Target, an NYN domain-containing protein from Mycoplasmatota: MEKRKKIAVLIDYDNFNREKYFPVLFEELNEIGDILIKYAFYSNLNDSTIKDKFIKHGIEPMSQIAYTKGKNAVDIRMAIEAMSLLEKDYIDCICLATSDSDFTPLVYELQKHNRYVIGAGDKANETYKNSFNSFISVDKITSRPSLKETDETKDVFVNLVKTINRIIESNHDEKGFSDFSYVILTLKNQMKDFNPKNYGAKNKQVLPFFQNELKQYYQLNKQGTIYSIKIK

Starting design, an 84-residue minibinder: MKGLSGKEQMEVVAKNADVLIFPLRVIEATGNPLALKDYKSDNPDVKQFIKEYKAFVKKNKKKMKTKDEAFDGLSEFLNEFMLR

Predicted starting complex, target first:
């Protein structure tokens, strides 16, 4: 019996930079499991619109750090972050979104640590694709009607609710309640820039945000000091 | 990493990730490469990293006085450390 995988997605934005591929990738991954972490790694620090694109899609931006200079500084950062995920027991699947075959040694190292490794790319070579446990060829999937970017960007609130719903649906009791702290931790891991003020709240307080602005979507129960959350 | 292909560099980084995670996390928390020498770890490889970094900082302290110089020094140290 196959369980739904708990997925971290790492995007090499310099080599996976067509924004229309993000919804396609996430749609494919959601058929396999639950996406708990979305990171994107990019080199162009002078283009502030890159972060806006990532926030729009619930992706945490990761730039190179000053001490990793050179041609491959972003790739080095991505490899370090991928390997650091091995310390998170709740992650059993890692997706590397890049067509750069230089990542092959990272794939093998992750597999040695018993992680299911998914590749995703545009026009990746066959040897590289075969190193993964499975591969998503986003270029072959884009024959589907593309999602309308303007409609999805205008509905950022809808994307937040979709994300929370998937978290709750992946881990709830028989009555449909999930541990609220778990849901919030997981949400913040998927959306590191998550801020209720971006969704109409007056401040950054998370519990009031769920009690007021998200009231129509979720039921909160309190028992002692512990909150649980259910989709209405 | 001088003289290594991109794939060879990736292999070195992946195999040394547990040691490389340490400076990444300290820099994210402090913004200060020199803070690395003040940490302790139960991980033998990180202990060795800190020991060697302390010696490197002592040897190179005159060229690691500013923030930018300290970052350049750390980058130099990491390249040397990974290629041994």
């Amino acid at each position: 019996m196959e369980k739904r995988k708990k997925i971290a997605v790492l995007i090499d934005y310099d080599n996976f930079n067509r924004e229309k591929y993000f919804p396609v990738l996430f749609e494919e991954l959601n058929e396999i499991g639950d996406i708990l972490i979305k990171y994107a790694f990019y080199s162009n620090l002078n283009d502030s619109t890159i972060k806006d694109k990532f926030i729009k899609h619930g992706i945490e931006p990761m730039s190179q750090i000053a001490y990793t200079k050179g041609k491959n500084a972003v790739d080095i950062r991505m490899a370090i972050e991928a390997m650091s995920l091995l310390e998170k027991d709740y992650i059993d699947c890692i997706c590397l979104a890049t067509s750069d075959s230089d990542f092959t040694p990272l794939v093998y190292e992750l597999q040695k640590h018993n992680r299911y490794v998914i590749g995703a790319g545009d026009k990746a070579n066959e040897t590289y694709k075969n190193s993964f446990n499975s591969f998503i060829s986003v270029d072959k999937i884009t024959s589907r009607p593309s999602l309308k970017e303007t409609d999805e960007t205008k509905d950022v609130f809808v994307n937040l609710v979709k994300t929370i719903n998937r978290i709750i649906e992946s881990n709830h009791d028989e009555k449909g309640f999930s541990d609220f702290s778990y849901v919030i931790l997981t949400l913040k891991n998927q959306m590191k820039d998550f801020n209720p003020k971006n969704y109409g709240a007056k401040n950054k307080q998370v519990l009031p945000f769920f009690q007021n602005e998200l009231k129509q979507y979720y039921q909160l129960n309190k028992q002692g000091t512990i909150y649980s959350i259910k989709i209405k | 990493m001088k003289g290594l292909s991109g794939k060879e560099q990736m292999e070195v980084v992946a195999k040394n990730a547990d040691v490389l995670i340490f400076p990444l996390r300290v820099i994210e928390a402090t913004g200060n490469p020199l803070a690395l020498k003040d940490y302790k770890s139960d991980n033998p490889d990180v202990k060795q990293f800190i020991k060697e970094y302390k010696a490197f900082v002592k040897k190179n302290k005159k060229k690691m006085k500013t923030k930018d110089e300290a970052f350049d020094g750390l980058s130099e140290f990491l390249n040397e450390f990974m290629l041994r």

The site on the target comprises a loop from Ile65 to Lys69 and helical stretches spanning Asn72 to Ser84 and Ser101 to Glu109. Nonpolar side chains such as Ile76, Ile80, Met83 and Leu106 lie alongside the charged Arg77 and Glu81. The binder lays helix 1 across the helical part, while helix 4 meets the loop around target Tyr67.

All structures here are modeled, so every effect on binding is a prediction rather than a measurement. Each trial alters the binder and is compared with the parent, the best design up to that point.

## Trial 1: Arg25His/Leu74Ile

Binder Arg25, in helix 1, forms a salt bridge with target Glu81 and a hydrogen bond with Ser84. Leu74, in helix 4, rests against target Tyr67. With both replaced, predicted affinity decreases. His25 has no persistent partner, and Ile74 only grazes Tyr67. Either loss could be responsible.

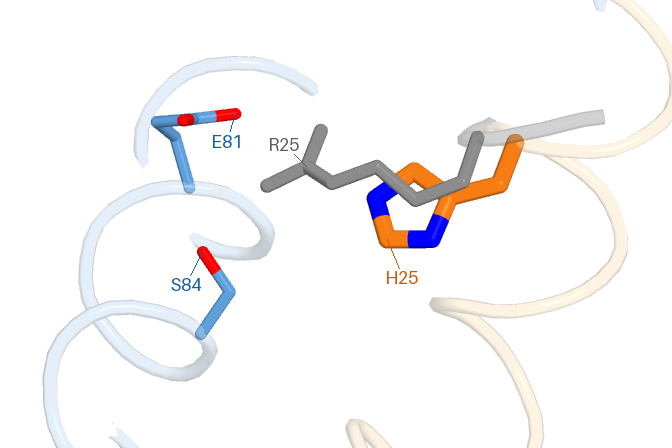
Arg25His beside target Glu81 and Ser84, with the old side chain in gray, the new one in orange and target residues in blue. These views use one predicted model apiece and draw its polar contacts as dashes; the description keeps to bonds found in a majority of the models.

## Trial 2: Asp72Phe

Binder Asp72, in helix 4, pairs with target Lys69. Phenylalanine here is predicted to be harmless, though no better, and the parent stays. Phe72 makes no lasting target contact, so the lost salt bridge appears dispensable, as solvent-exposed ion pairs often are.

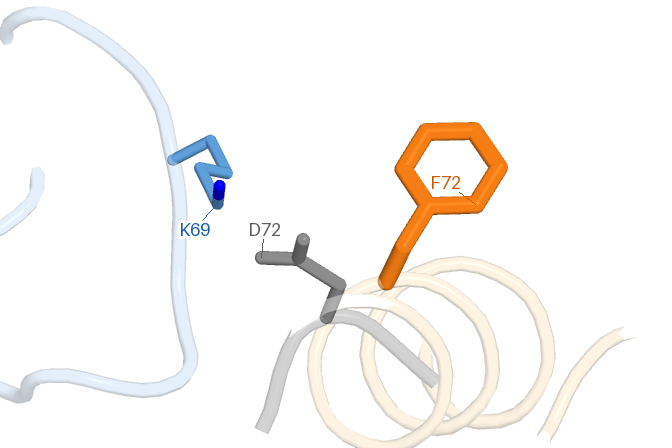
Asp72Phe beside target Lys69.

## Trial 3: Arg25His

This trial replaces Arg25, the partner of target Glu81 and Ser84, on its own. The variant underperforms in silico. His25 hydrogen-bonds to Glu81, but the salt bridge is gone and contacts around the target loop rearrange. Short and mostly neutral, histidine is probably a poor substitute for arginine here, which could also account for trial 1.

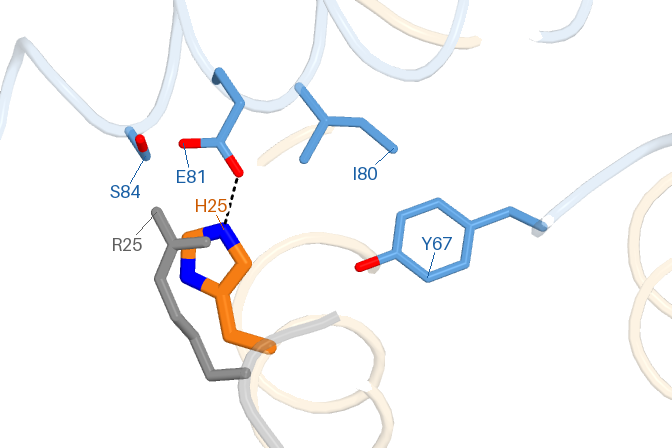
Arg25His with target Tyr67, Ile80, Glu81 and Ser84.

## Trial 4: Ser75Asp

Binder Ser75, in helix 4, only brushes target Tyr67 and Lys69. Aspartate is predicted to be tolerated, with no clear gain, and is not kept. Asp75 lies against Lys69 and hydrogen-bonds to its backbone, while binder Arg25 loses its bond to target Ser84. The new polar contact may do little more than replace one with water.

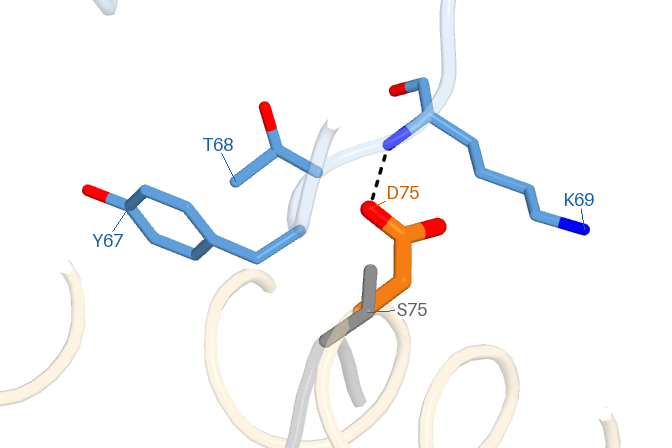
Ser75Asp with target Tyr67, Thr68 and Lys69.

## Trial 5: Glu11Gly/Val13Ile

In helix 1, Glu11 touches target Pro105 and Val13 touches target Ile76. The double variant is expected to be a weaker binder. Ile13 now reaches Ile80 as well, but Gly11 scarcely meets Pro105. Glycine may also destabilize the helix, although neither replacement is tested alone.

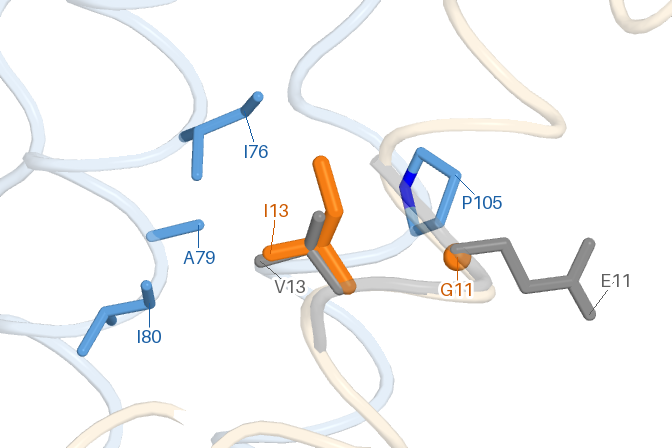
Val13Ile and Glu11Gly with target Ile76, Ala79, Ile80 and Pro105.

## Trial 6: Phe71Pro

Binder Phe71, in helix 4, leans on target Ala66 and Tyr67. Predicted affinity decreases sharply with proline. Pro71 holds no stable contact, and binder Leu24 and Ile27 also lose contacts with the target. Removing the aromatic ring and constraining the backbone probably unsettle this whole end of the interface.

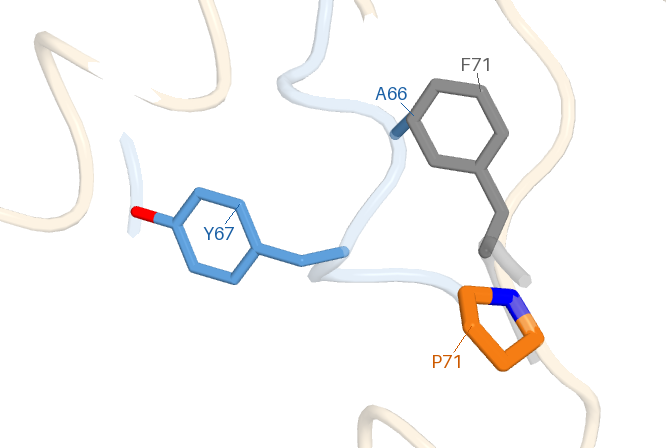
Phe71Pro beside target Ala66 and Tyr67.

## Trial 7: Met10Asn

From helix 1, Met10 nestles among target Asp75, Ala79, Asp102, Phe103, Pro105 and Leu106. The replacement is predicted to be harmful. Asn10 gives up this packing for a hydrogen bond to the Asp102 backbone. A short amide seems unable to fill a largely nonpolar hollow as flexible methionine does.

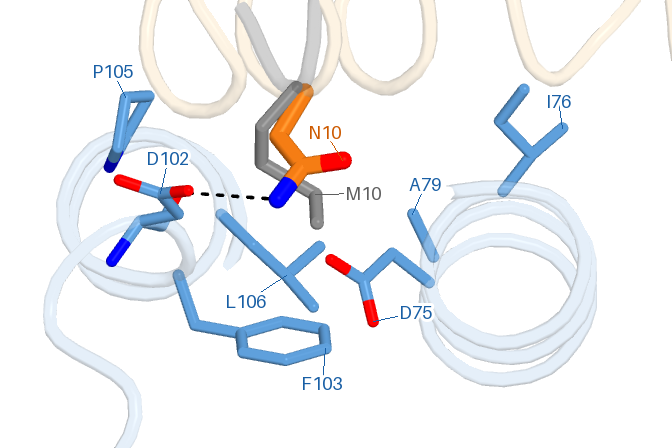
Met10Asn with target Asp75, Ile76, Ala79, Asp102, Phe103, Pro105 and Leu106.

## Trial 8: Gly6Arg/Glu28Trp

Both positions are in helix 1. Gly6 lightly touches target Asn72 and Asp102, while Glu28 forms a salt bridge with target Arg77 near the like-charged Glu81. The pair is predicted to be severely damaging. The binder has no reliable modeled position, so new contacts cannot be assigned. Crowding by either large side chain, or loss of the salt bridge, is a possible cause.

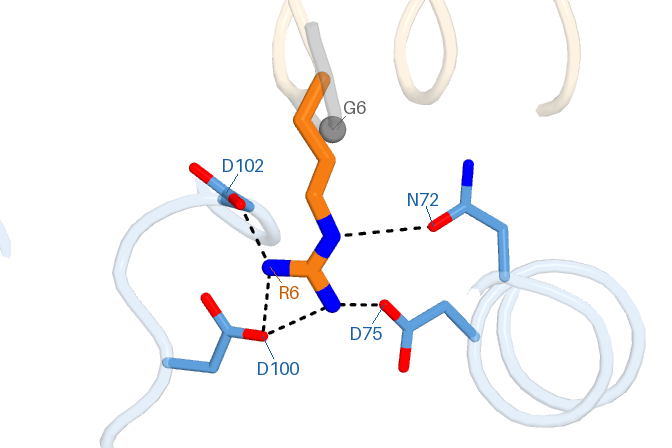
Gly6Arg with target Asn72, Asp75, Asp100 and Asp102.

## Trial 9: Leu24Glu

Binder Leu24, in helix 1, sits against target Ile65, Arg77 and Ile80, and its backbone hydrogen-bonds to Tyr67. The glutamate variant is expected to be a far weaker binder. Its placement on the target is uncertain. Despite the nearby Arg77, burying a carboxylate between isoleucines is likely to be costly.

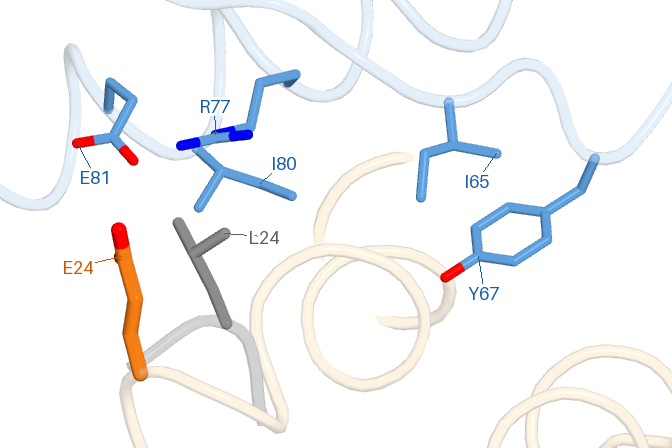
Leu24Glu with target Ile65, Tyr67, Arg77, Ile80 and Glu81.

## Trial 10: Lys15Arg

Lys15, in helix 1, lies against target Glu109. Arginine leaves predicted affinity essentially unchanged, and the parent is retained. Arg15 instead sits near target Lys112, a like charge. The position appears peripheral enough to accept either basic residue.

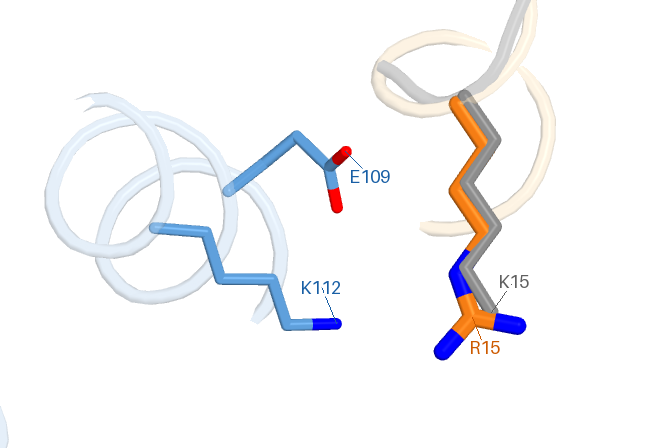
Lys15Arg beside target Glu109 and Lys112.

## Trial 11: Leu24Asn

A neutral amide now replaces Leu24 among target Ile65, Arg77 and Ile80. This variant underperforms in silico by a wide margin. Asn24 hydrogen-bonds to target Glu81 but loses the leucine's packing. Together with trial 9, this suggests that the position needs nonpolar bulk and that charge is not the only problem.

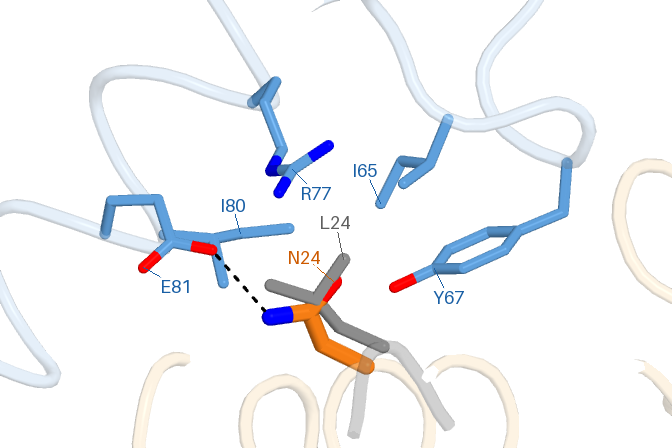
Leu24Asn with target Ile65, Tyr67, Arg77, Ile80 and Glu81.

## Trial 12: Gly3Asn/Leu78Ile

Gly3, in a binder loop, has no regular target contact, and Leu78, in helix 4, touches target Tyr67. Predicted affinity increases, and this design becomes the parent. Asn3 stays clear of the target, while Ile78 keeps the Tyr67 contact. Binder Gln9 and Val13 gain contacts with target Ile76 and Ile80, respectively, and Arg25 loses its bond to Ser84. These small shifts do not clearly explain the gain, and neither replacement can be credited alone.

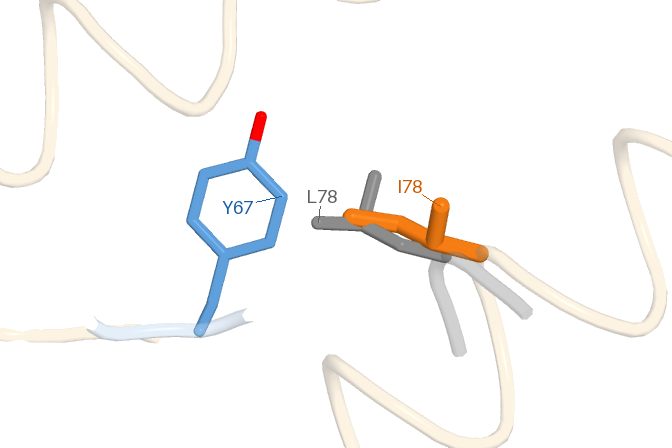
Leu78Ile beside target Tyr67.

## Trial 13: Arg25Lys

In the new parent, Arg25 still pairs with target Glu81 and lies near target Arg77. Lysine is predicted to be harmful. Although it keeps the charge, Lys25 finds no consistent partner. Taken with the histidine result, this suggests that arginine's reach and broad guanidinium group maintain the salt bridge.

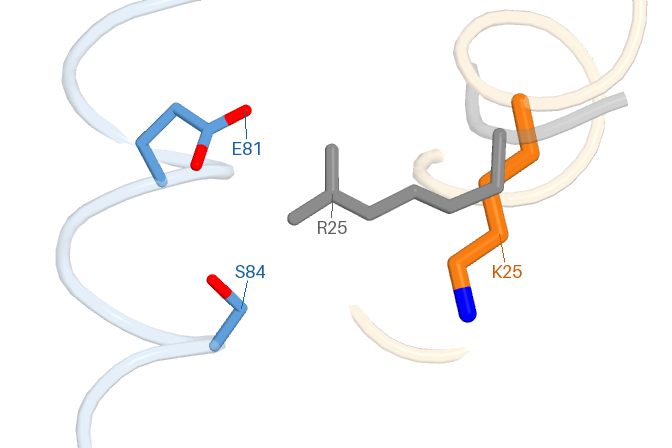
Arg25Lys beside target Glu81 and Ser84.

## Trial 14: Ala14Leu

Ala14, in helix 1, touches target Leu106 and Glu109. The leucine variant outperforms the parent in silico and takes its place. Leu14 fits against target Met83, Pro105 and Leu106. Binder Lys7 gains target Ser101, while Met10 draws away from Asp102 and Leu106. The larger side chain probably fills nonpolar space that alanine leaves open.

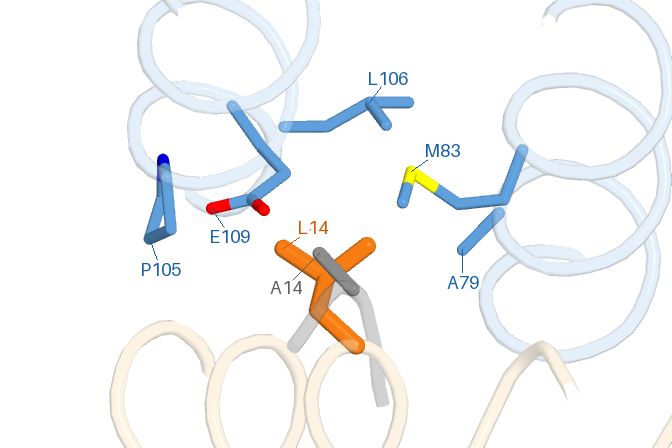
Ala14Leu with target Ala79, Met83, Pro105, Leu106 and Glu109.

## Trial 15: Leu14Trp/Glu28Asp

Binder Leu14 contacts target Met83, Pro105 and Leu106, and Glu28 pairs with target Arg77. Predicted affinity decreases steeply, so the parent stands. Trp14 keeps those neighbors and adds Glu109, and Asp28 retains the salt bridge. However, binder Met10 loses target Pro105, and Pro23 loses Tyr67. The bulky indole may displace helix 1, or the shorter acid may strain it; the contacts do not settle which.

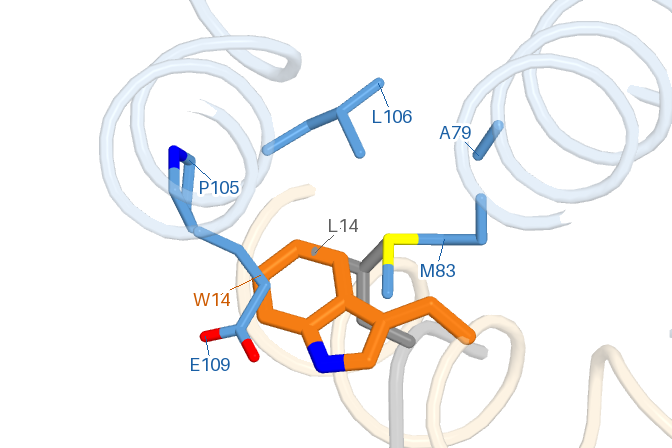
Leu14Trp with target Ala79, Met83, Pro105, Leu106 and Glu109.

## Trial 16: Ala17Gln

Ala17, in helix 1, faces target Met83. Glutamine is predicted to be damaging and is not adopted. Gln17 still touches Met83, so the contacts offer little explanation. A longer, polar side chain may fit poorly against this nonpolar surface.

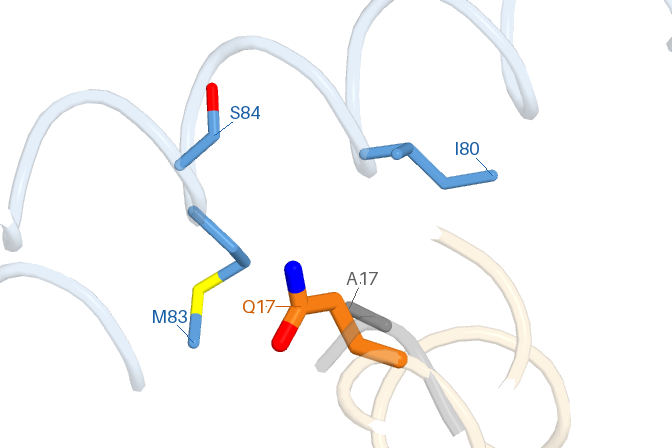
Ala17Gln with target Ile80, Met83 and Ser84.

## Final design

The best design comes from trial 14 and carries Gly3Asn/Ala14Leu/Leu78Ile: MKNLSGKEQMEVVLKNADVLIFPLRVIEATGNPLALKDYKSDNPDVKQFIKEYKAFVKKNKKKMKTKDEAFDGLSEFINEFMLR

It is expected to be a much stronger binder than the starting design, and its interface is modeled with confidence.

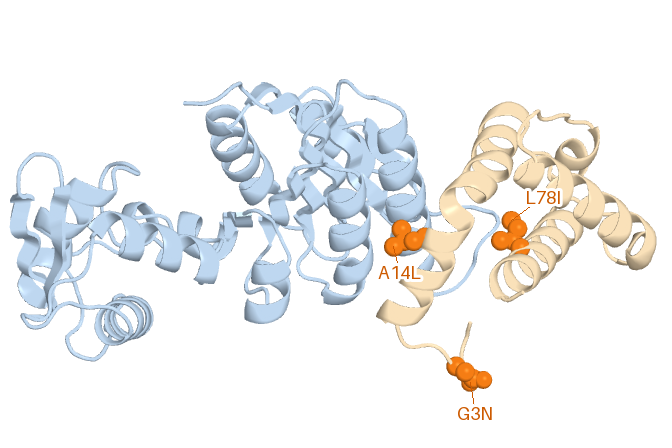
The final complex, with the target in pale blue, the binder in pale orange and side chains that differ from the start as orange spheres.

## What the target favors

The predictions favor a nonpolar face on binder helix 1. Met10 lies against target Ala79, Phe103 and Pro105, Leu14 against Met83 and Leu106, and Leu24 against Ile65, Tyr67 and Arg77. Position 17 does better with alanine than with glutamine. In helix 4, Phe71 meets target Ala66, while Leu74 and Ile78 support Tyr67.

Among the charged residues, binder Arg25 opposite target Glu81 is preferred over both histidine and lysine. Glu28 opposite target Arg77 is prudent to keep, although it is never varied alone. Binder positions 15, 72 and 75 accept the replacements tried, without predicted benefit.

The predictions argue against polar residues at binder positions 10 and 24, even when they add a hydrogen bond, and against proline at 71. Glycine at 11, arginine at 6 and tryptophan at 14 or 28 also warrant caution, though each appears only in a paired replacement.